Researcher: The target is the nickel uptake substrate-specific transmembrane region from Rosistilla, possibly one domain of it. Target sequence: MPETGLVEGTVTMDGQPLPNVSIVFQPQDDPKARASMALSDEQGHYSLSYHADKQGALIGPHKVSVTTPSDAPDPSGQAKEPIPAKYNSKSELVVEVQAGSNDIPLELTSK
The starting template, a minibinder, has this sequence: NPPDFSRAMLEETLGFIDKGKFAFIAQLRQFLETQAQAPNDPAGFTEENVRALMRLIRERGGSIEAARDVVRELLAQQ

Computed backbone of the complex, before any changes:
């Protein structure tokens, strides 16, 4: 398997933890290369998986997308504000993954 | 014709499920669709295989547990 950097962090929306969102790190250097994925927990923490037996993401720049799974529960009982397209279908988030460990907070804003 | 699922695809999918990586079926679907966009990956995910697998899971009830059962049964048929 290729070398990966370990990636973890916290996802927030307007400073508040964003639980149960799907995070995809898509390599920018090769859009057909394998992406890495995570689901944030109740505290908004995520840790990427590259493969069932390999954590992290490929070394290099990644486009990051954050989405809400359609069957994820809404614990507030209200429809959540949608994740802006600039973090979703039209993501503008680019991060660099280094060898070793990476702490990459994803600090989203609703506006 | 019956779907031609690769063993590597099924084993990796089951590995993620067994490690608790999916809490929601939409998350599993996104994983499968994302892997199908990486055609040089040795696991052999294809758009056709992903559609077929998701159809079988939906027919079984469309839960992560249904997905585990379906993938295990398909592996047993290999």
């Amino acid at each position: 398997m290729p070398e990966t950097g370990l990636v973890e962090g916290t996802v927030t929306m307007d400073g508040q933890p964003l639980p149960n969102v799907s995070i995809v790190f898509q390599p920018q250097d090769d859009p057909k290369a394998r992406a890495s994925m995570a689901l944030s927990d109740e505290q908004g923490h995520y840790s990427l998986s590259y493969h069932a037996d390999k954590q992290g993401a490929l070394i290099g720049p990644h486009k990051v997308s954050v989405t809400t799974p359609s069957d994820a529960p809404d614990p507030s009982g209200q429809a959540k504000e949608p994740i802006p397209a600039k973090y979703n279908s039209k993501s503008e988030l680019v991060v660099e993954v280094q060898a070793g460990s990476n702490d990459i907070p994803l600090e989203l804003t609703s506006k | 014709n019956p779907p031609d699922f690769s063993r590597a695809m099924l084993e990796e999918t089951l590995g993620f499920i067994d490690k608790g990586k999916f809490a929601f079926i939409a998350q599993l679907r996104q994983f499968l669709e994302t892997q199908a966009q990486a055609p040089n990956d040795p696991a052999g995910f294809t758009e056709e295989n992903v559609r077929a697998l998701m159809r079988l899971i939906r027919e079984r009830g469309g839960s992560i547990e249904a997905a585990r059962d379906v993938v295990r049964e398909l592996l047993a048929q290999q």
Structures and binding effects here are all computed, and only experiments could confirm them. First candidate: K21M. K21 sits in the loop after the binder's helix 1 and hydrogen-bonds to target S49. What does the swap do to the strength of the complex?

Modeller: Nothing notable is predicted, so the template stays as it is. M21 only grazes S49, as expected when a charged side chain gives way to a greasy one. The modelled pose also moves: binder F24 gains contact with target A38 and S49 but leaves A72 and P73, F16 leaves S49, and Q27 gains a hydrogen bond to S22. Those gains may offset the losses.

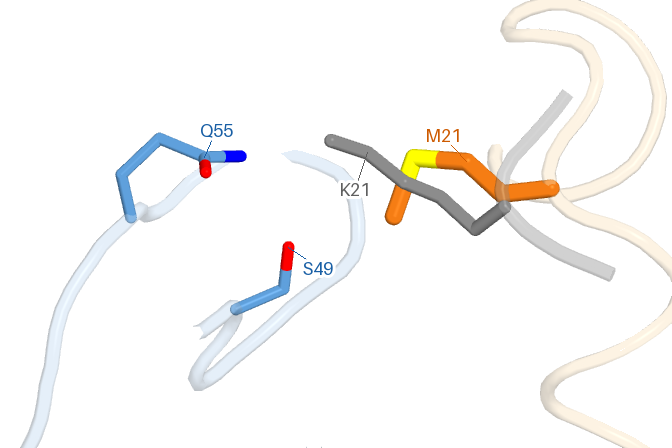
K21M beside target residues S49 and Q55, with the old side chain in gray, the new one in orange and the target in blue. Only one of the repeated predictions is pictured each time, with dashes for its possible hydrogen bonds; the discussion ignores those that don't recur across predictions.

Researcher: Next, F24A. F24 is in the same loop, its ring lying against target N20, P69, D71, A72 and P73. Should this go into the affinity-maturation round?

Modeller: No; it is predicted to weaken binding, and F24 stays. The model can't settle on a reliable placement for this candidate, so there are no new contacts to read. Alanine is far smaller than phenylalanine, and the likely cost is the broad surface the ring covered.

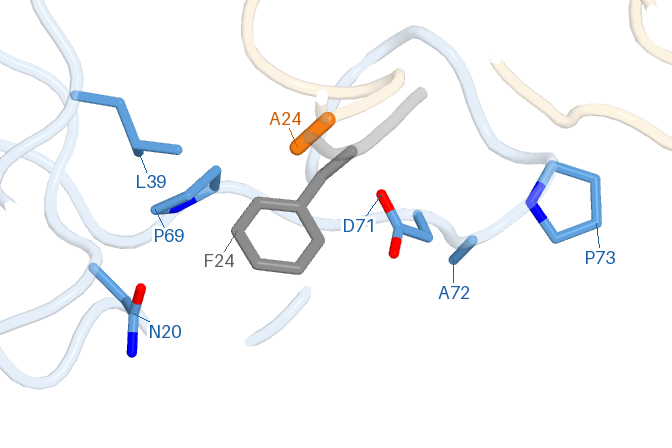
F24A, with target residues N20, L39, P69, D71, A72 and P73.

Researcher: What about F24R + Q27H? F24 has the contacts just described, and Q27, in helix 2, rests against target L39. Would this variant bind more weakly than the template, or more strongly?

Modeller: Probably neither; the prediction is roughly equal, and the template is unchanged. R24 forms a salt bridge with D71, while H27 keeps L39 and adds P69. K19 loses its contact with A52. Arginine's charge suits the acidic D71, which may make up for the lost ring, though the pair can't be separated here.

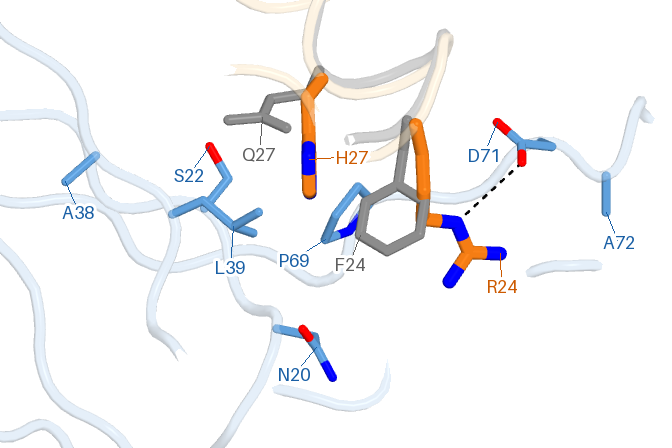
F24R and Q27H, with target residues N20, S22, A38, L39, P69, D71 and A72.

Researcher: Now E12A, in helix 1. E12 makes a salt bridge with target R34, and it both hydrogen-bonds to H51 and lies against it. Should I expect a boost?

Modeller: No, expect a steep decline in predicted binding; E12 stays. The complex can no longer be placed with any confidence. Alanine has neither the charge to pair with R34 nor a polar group for H51, which probably explains the loss. As a lone swap, it puts the blame squarely on this position.

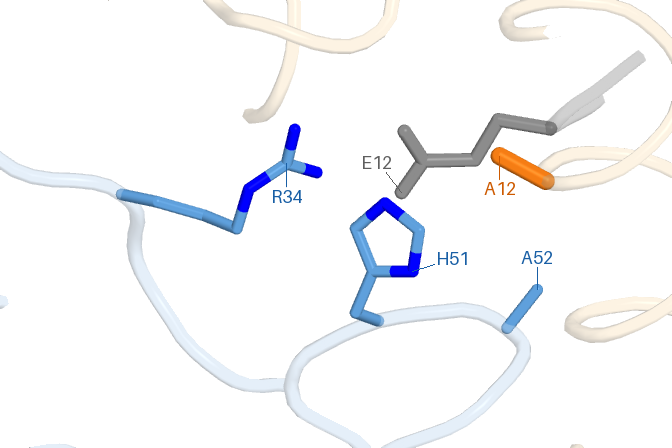
E12A, with target residues R34, H51 and A52.

Researcher: Then G15P + K21R + F45N. G15, in helix 1, lightly brushes target A52; K21 hydrogen-bonds to S49; F45, in the loop before helix 3, has no lasting contact with the target. Does this make the binder stick better?

Modeller: No, it makes predicted binding much worse, and none of the three is kept. The model finds no dependable arrangement, so no contact can be traced. Proline inside a helix is a natural suspect, but nothing here isolates it from the other two.

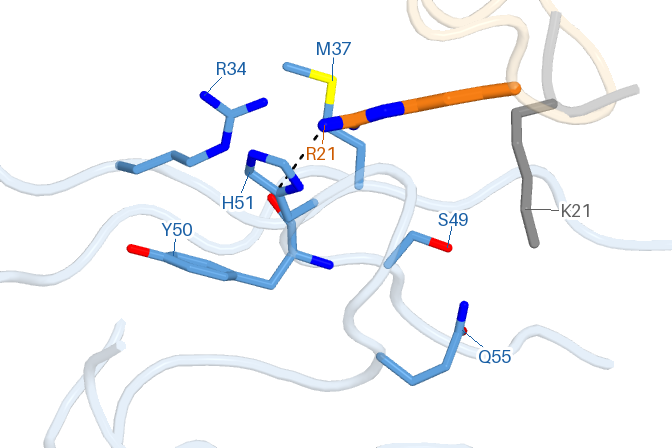
K21R from the triple swap, with target residues R34, M37, S49, Y50, H51 and Q55.

Researcher: F16H + Q37D is next. F16, in helix 1, lies against target S49, H51 and A52. Q37, near the end of helix 2, lightly brushes Q26, P31 and K32. Would the pair compromise the binder's hold on the target?

Modeller: Yes, severely, by prediction, so both original residues remain. Again the complex has no trustworthy placement. Histidine is smaller and more polar than phenylalanine and may fill that spot less well, but the damage could equally come from Q37D.

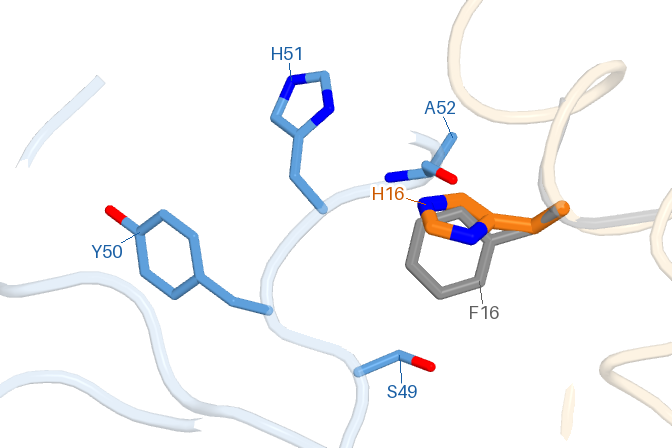
F16H laid onto the earlier design's pose, with target residues S49, Y50, H51 and A52.

Researcher: Consider E12T + K19N + A38I. E12 has its contacts with R34 and H51, K19 in helix 1 rests against A52, and A38, in the loop after helix 2, brushes K32, A33 and R34. What happens to the strength of the complex?

Modeller: It is predicted to weaken greatly, and the template stays put. No reliable pose emerges. Threonine is uncharged, so the salt bridge to R34 can't form; that fits the outcome of E12A, though K19N and A38I may add to the harm.

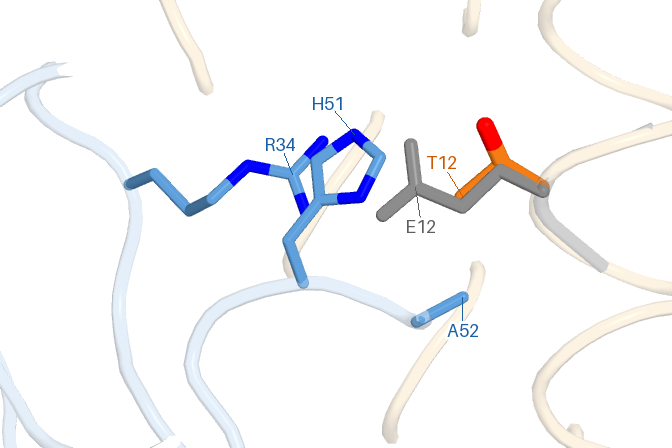
E12T laid onto the earlier design's pose, with target residues R34, H51 and A52.

Researcher: Q37R on its own, then. Q37 has only those light touches on Q26, P31 and K32. Should it go into the affinity-maturation round?

Modeller: Yes; it is predicted to improve binding, and R37 joins the template. The contacts don't explain why: R37 still only skims P31 and K32, and K32 carries the same charge.

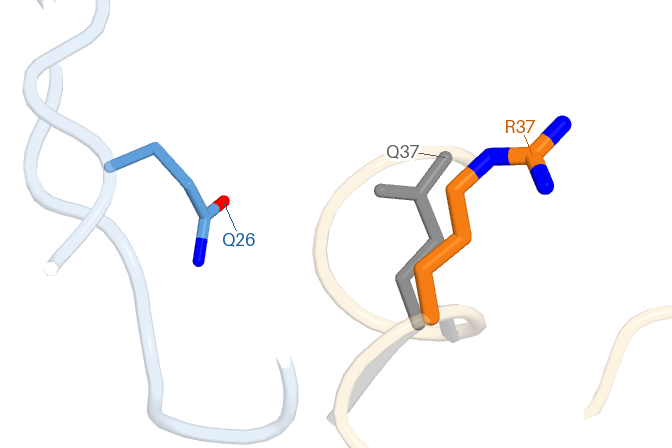
Q37R, with target residue Q26.

Researcher: On that new template, E12Q + K21R + A26R. E12 and K21 have the contacts already given. A26, in helix 2, sits against P69 and S70, and its backbone hydrogen-bonds to D71. Weaker than the template, or stronger?

Modeller: Much weaker, most likely, by prediction; none is carried forward. The model loses confidence in how the two chains meet. Glutamine is close to glutamate in size but has no charge, so losing the R34 salt bridge is a likely cause. A bulky arginine in place of A26 may also crowd the interface, but the trio doesn't show that separately.

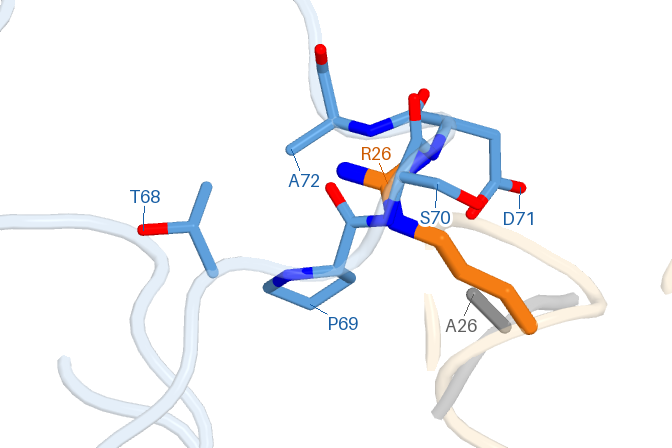
A26R laid onto the earlier design's pose, with target residues T68, P69, S70, D71 and A72.

Researcher: F24R + Q35R + A43S now. F24 covers N20, L39, P69, D71, A72 and P73. Q35, in helix 2, rests against R34, and A43, in the loop before helix 3, has no lasting target contact. Should I expect a boost?

Modeller: Yes, a boost is predicted, and all three enter the template. R24 only skims P69, S70 and D71. R35 stays against R34 despite the like charge, and its side chain hydrogen-bonds to the backbone of A35 and Y50. S43 hydrogen-bonds to R34. Elsewhere, the side chains of K21 and Q27 gain hydrogen bonds to the target, while the backbones of I25 and A26 lose theirs to D71. The new polar contacts probably help, but credit can't be divided among the swaps.

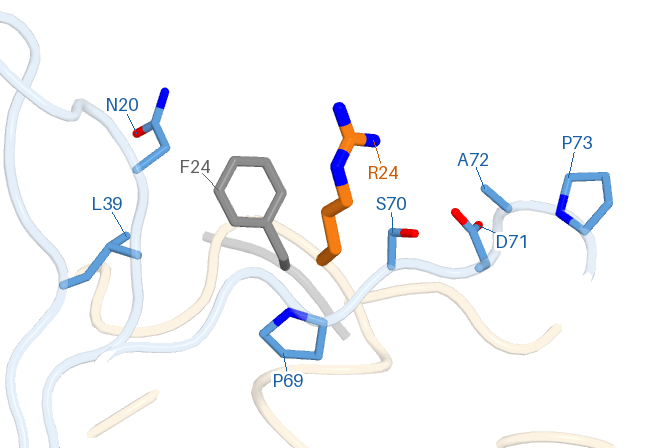
F24R from the triple swap, with target residues N20, L39, P69, S70, D71, A72 and P73.

Researcher: With those in place, Q27H alone. Q27 now hydrogen-bonds to S22 and to the backbone of N20, and rests against P69. Does the swap improve the binder's grip?

Modeller: Yes, predicted binding improves, and H27 is kept. It gives up both hydrogen bonds and lies against L39 and P69 instead. An aromatic ring suits those two nonpolar residues, which may be the reason. Around it, K19 trades A52 for a salt bridge with D53, Q30 gains a hydrogen bond to S22, A26 regains its backbone bond to D71, and K21 loses its hydrogen bonds.

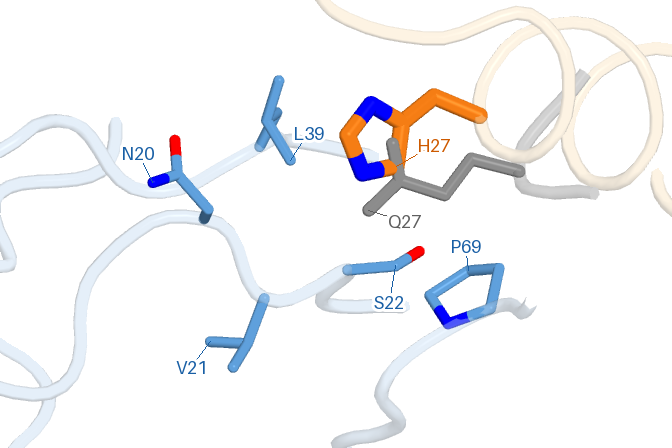
Q27H, with target residues N20, V21, S22, L39 and P69.

Researcher: Next, F16Q + K21M. F16 still lies against S49, H51 and A52, while K21 now only brushes L39 and S49. Would this pair loosen the hold on the target?

Modeller: Unlikely; the hold is predicted to tighten, and both swaps are kept. Q16 hydrogen-bonds to S49 and stays against A52. M21 settles against M37, one greasy side chain beside another. H27 gains a hydrogen bond to the backbone of N20, while K19 loses its salt bridge. Both new contacts look chemically sensible, but the gain belongs to the pair.

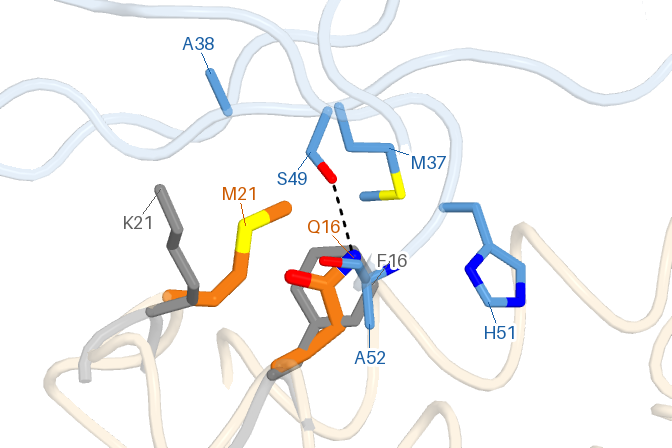
F16Q and K21M, with target residues M37, A38, S49, H51 and A52.

Researcher: I57V, in helix 3, is next; I57 has no lasting contact with the target. What does it do to the strength of the complex?

Modeller: Nothing notable, by prediction, so I57 stays. V57 doesn't reach the target either. The two side chains are similar in size and greasiness, which fits the flat result.

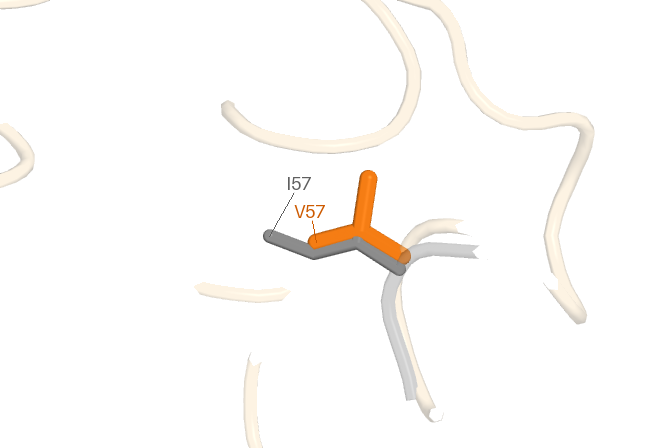
I57V, with no target residue close enough to be drawn.

Researcher: And P2L? P2 lies near the start of the chain, also without lasting target contact. Is it worth taking into the affinity-maturation round?

Modeller: It is optional; predicted binding seems unaffected, and the template keeps P2. L2 makes no lasting contact with the target, so little change is unsurprising.

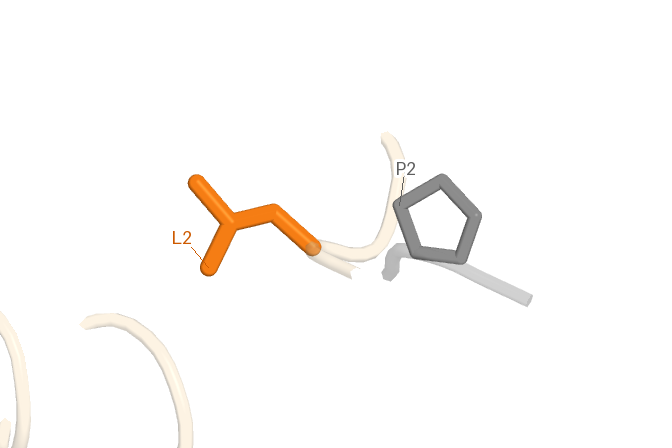
P2L, with no target residue close enough to be drawn.

Researcher: Back to the interface with R24E. The side chain of R24 currently hydrogen-bonds to the backbone of P69. Weaker or stronger than the template?

Modeller: Weaker, most likely, by prediction; R24 stays. E24 has no lasting target contact, and H27 loses its hydrogen bond to the N20 backbone. Glutamate's negative charge is probably unwelcome so near the acidic D71.

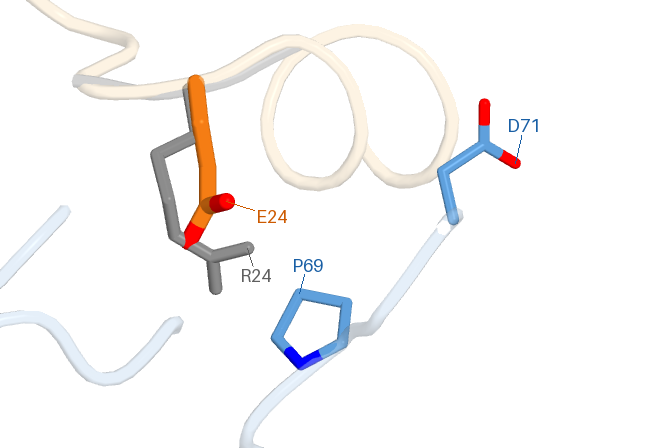
R24E, with target residues P69 and D71.

Researcher: Now Q30R, in helix 2. Q30 hydrogen-bonds to S22 and T67 and rests against P69. Should I expect a boost?

Modeller: No, expect no change in predicted binding; Q30 stays. R30 swaps the S22 hydrogen bond for one to S65, keeps the one to T67, and lies against T67 and P69. Both side chains are long and polar, so the exchange looks even.

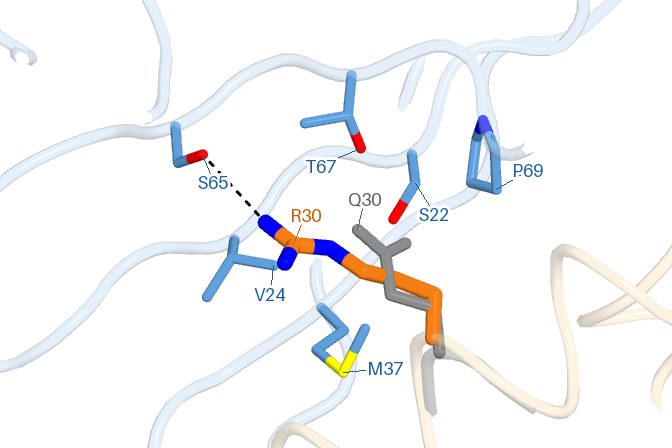
Q30R, with target residues S22, V24, M37, S65, T67 and P69.

Researcher: Last, Q16F + Q30E + T34V. Q16 hydrogen-bonds to S49 and touches A52, Q30 has the contacts just listed, and T34, in helix 2, rests against M37. Does this make the binder stick better?

Modeller: No, predicted binding gets worse, and all three are dropped. F16 again covers S49, H51 and A52, and V34 adds V24 to M37. But E30 loses S22, keeping T67 and P69, and H27 loses its bond to the N20 backbone. The lost polar contacts may outweigh the added greasy ones, though no single swap can be blamed.

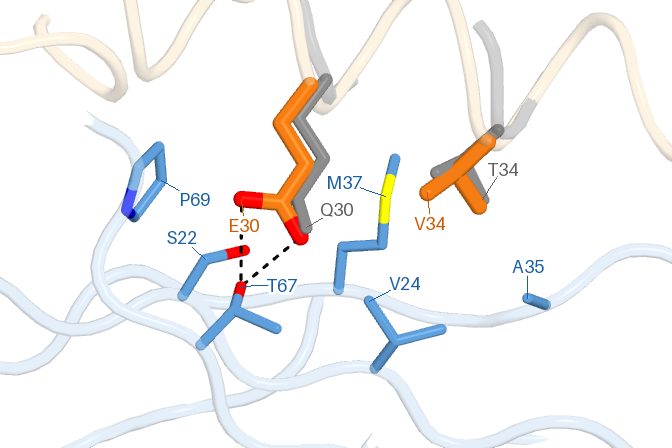
Q30E and T34V from the triple swap, with target residues S22, V24, A35, M37, T67 and P69.

Researcher: So which design finishes on top?

Modeller: The template that took in F16Q + K21M. It also carries F24R, Q27H, Q35R, Q37R and A43S, and is predicted to bind far better than the start. Final sequence: NPPDFSRAMLEETLGQIDKGMFARIAHLRQFLETRARAPNDPSGFTEENVRALMRLIRERGGSIEAARDVVRELLAQQ

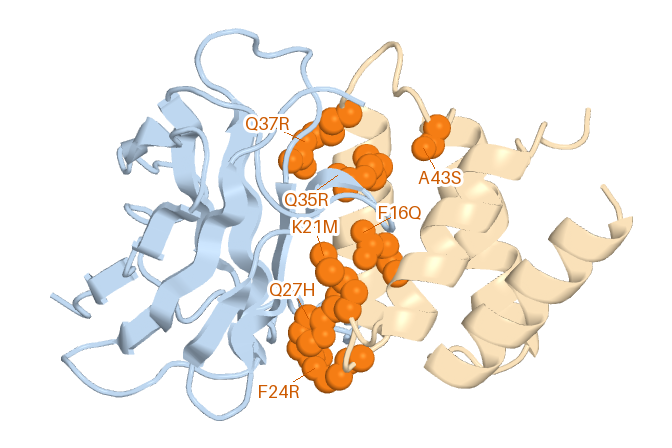
The whole final complex, with the target in pale blue, the binder in pale orange, and the side chains that differ from the start as orange spheres.

Researcher: What does this target want from a binder, then?

Modeller: Above all, the predictions favor an acid at position 12 to pair with target R34. Alanine alone is ruinous there, and threonine and glutamine appear only in candidates that fail badly. D41 also forms a salt bridge with R34, and S43 hydrogen-bonds to it.

Near P69 and D71, position 24 favors a large side chain, either aromatic or positively charged. Alanine and glutamate both cost binding, while arginine was only ever introduced alongside other swaps. Position 27 favors histidine against L39 and P69: a gain on its own in the later template, though no change when paired with F24R at the start. A26 fits as a small residue; arginine there was tried only in a failing trio.

At position 16, glutamine looks suited to S49 and A52, but its gain is shared with K21M. Position 21 tolerates methionine, which ends up against M37 alongside F31 and T34. Position 30 accepts glutamine or arginine equally well; glutamate is doubtful, having been tested only in a losing trio. Arginine at 35 can sit beside R34 while reaching the target's backbone, and arginine at 37 helps for reasons the contacts don't show.

What to avoid, on these predictions, is removing the acid at 12, or shrinking position 24 or making it negative. Swaps away from the interface, as at 2 and 57, seem to change little.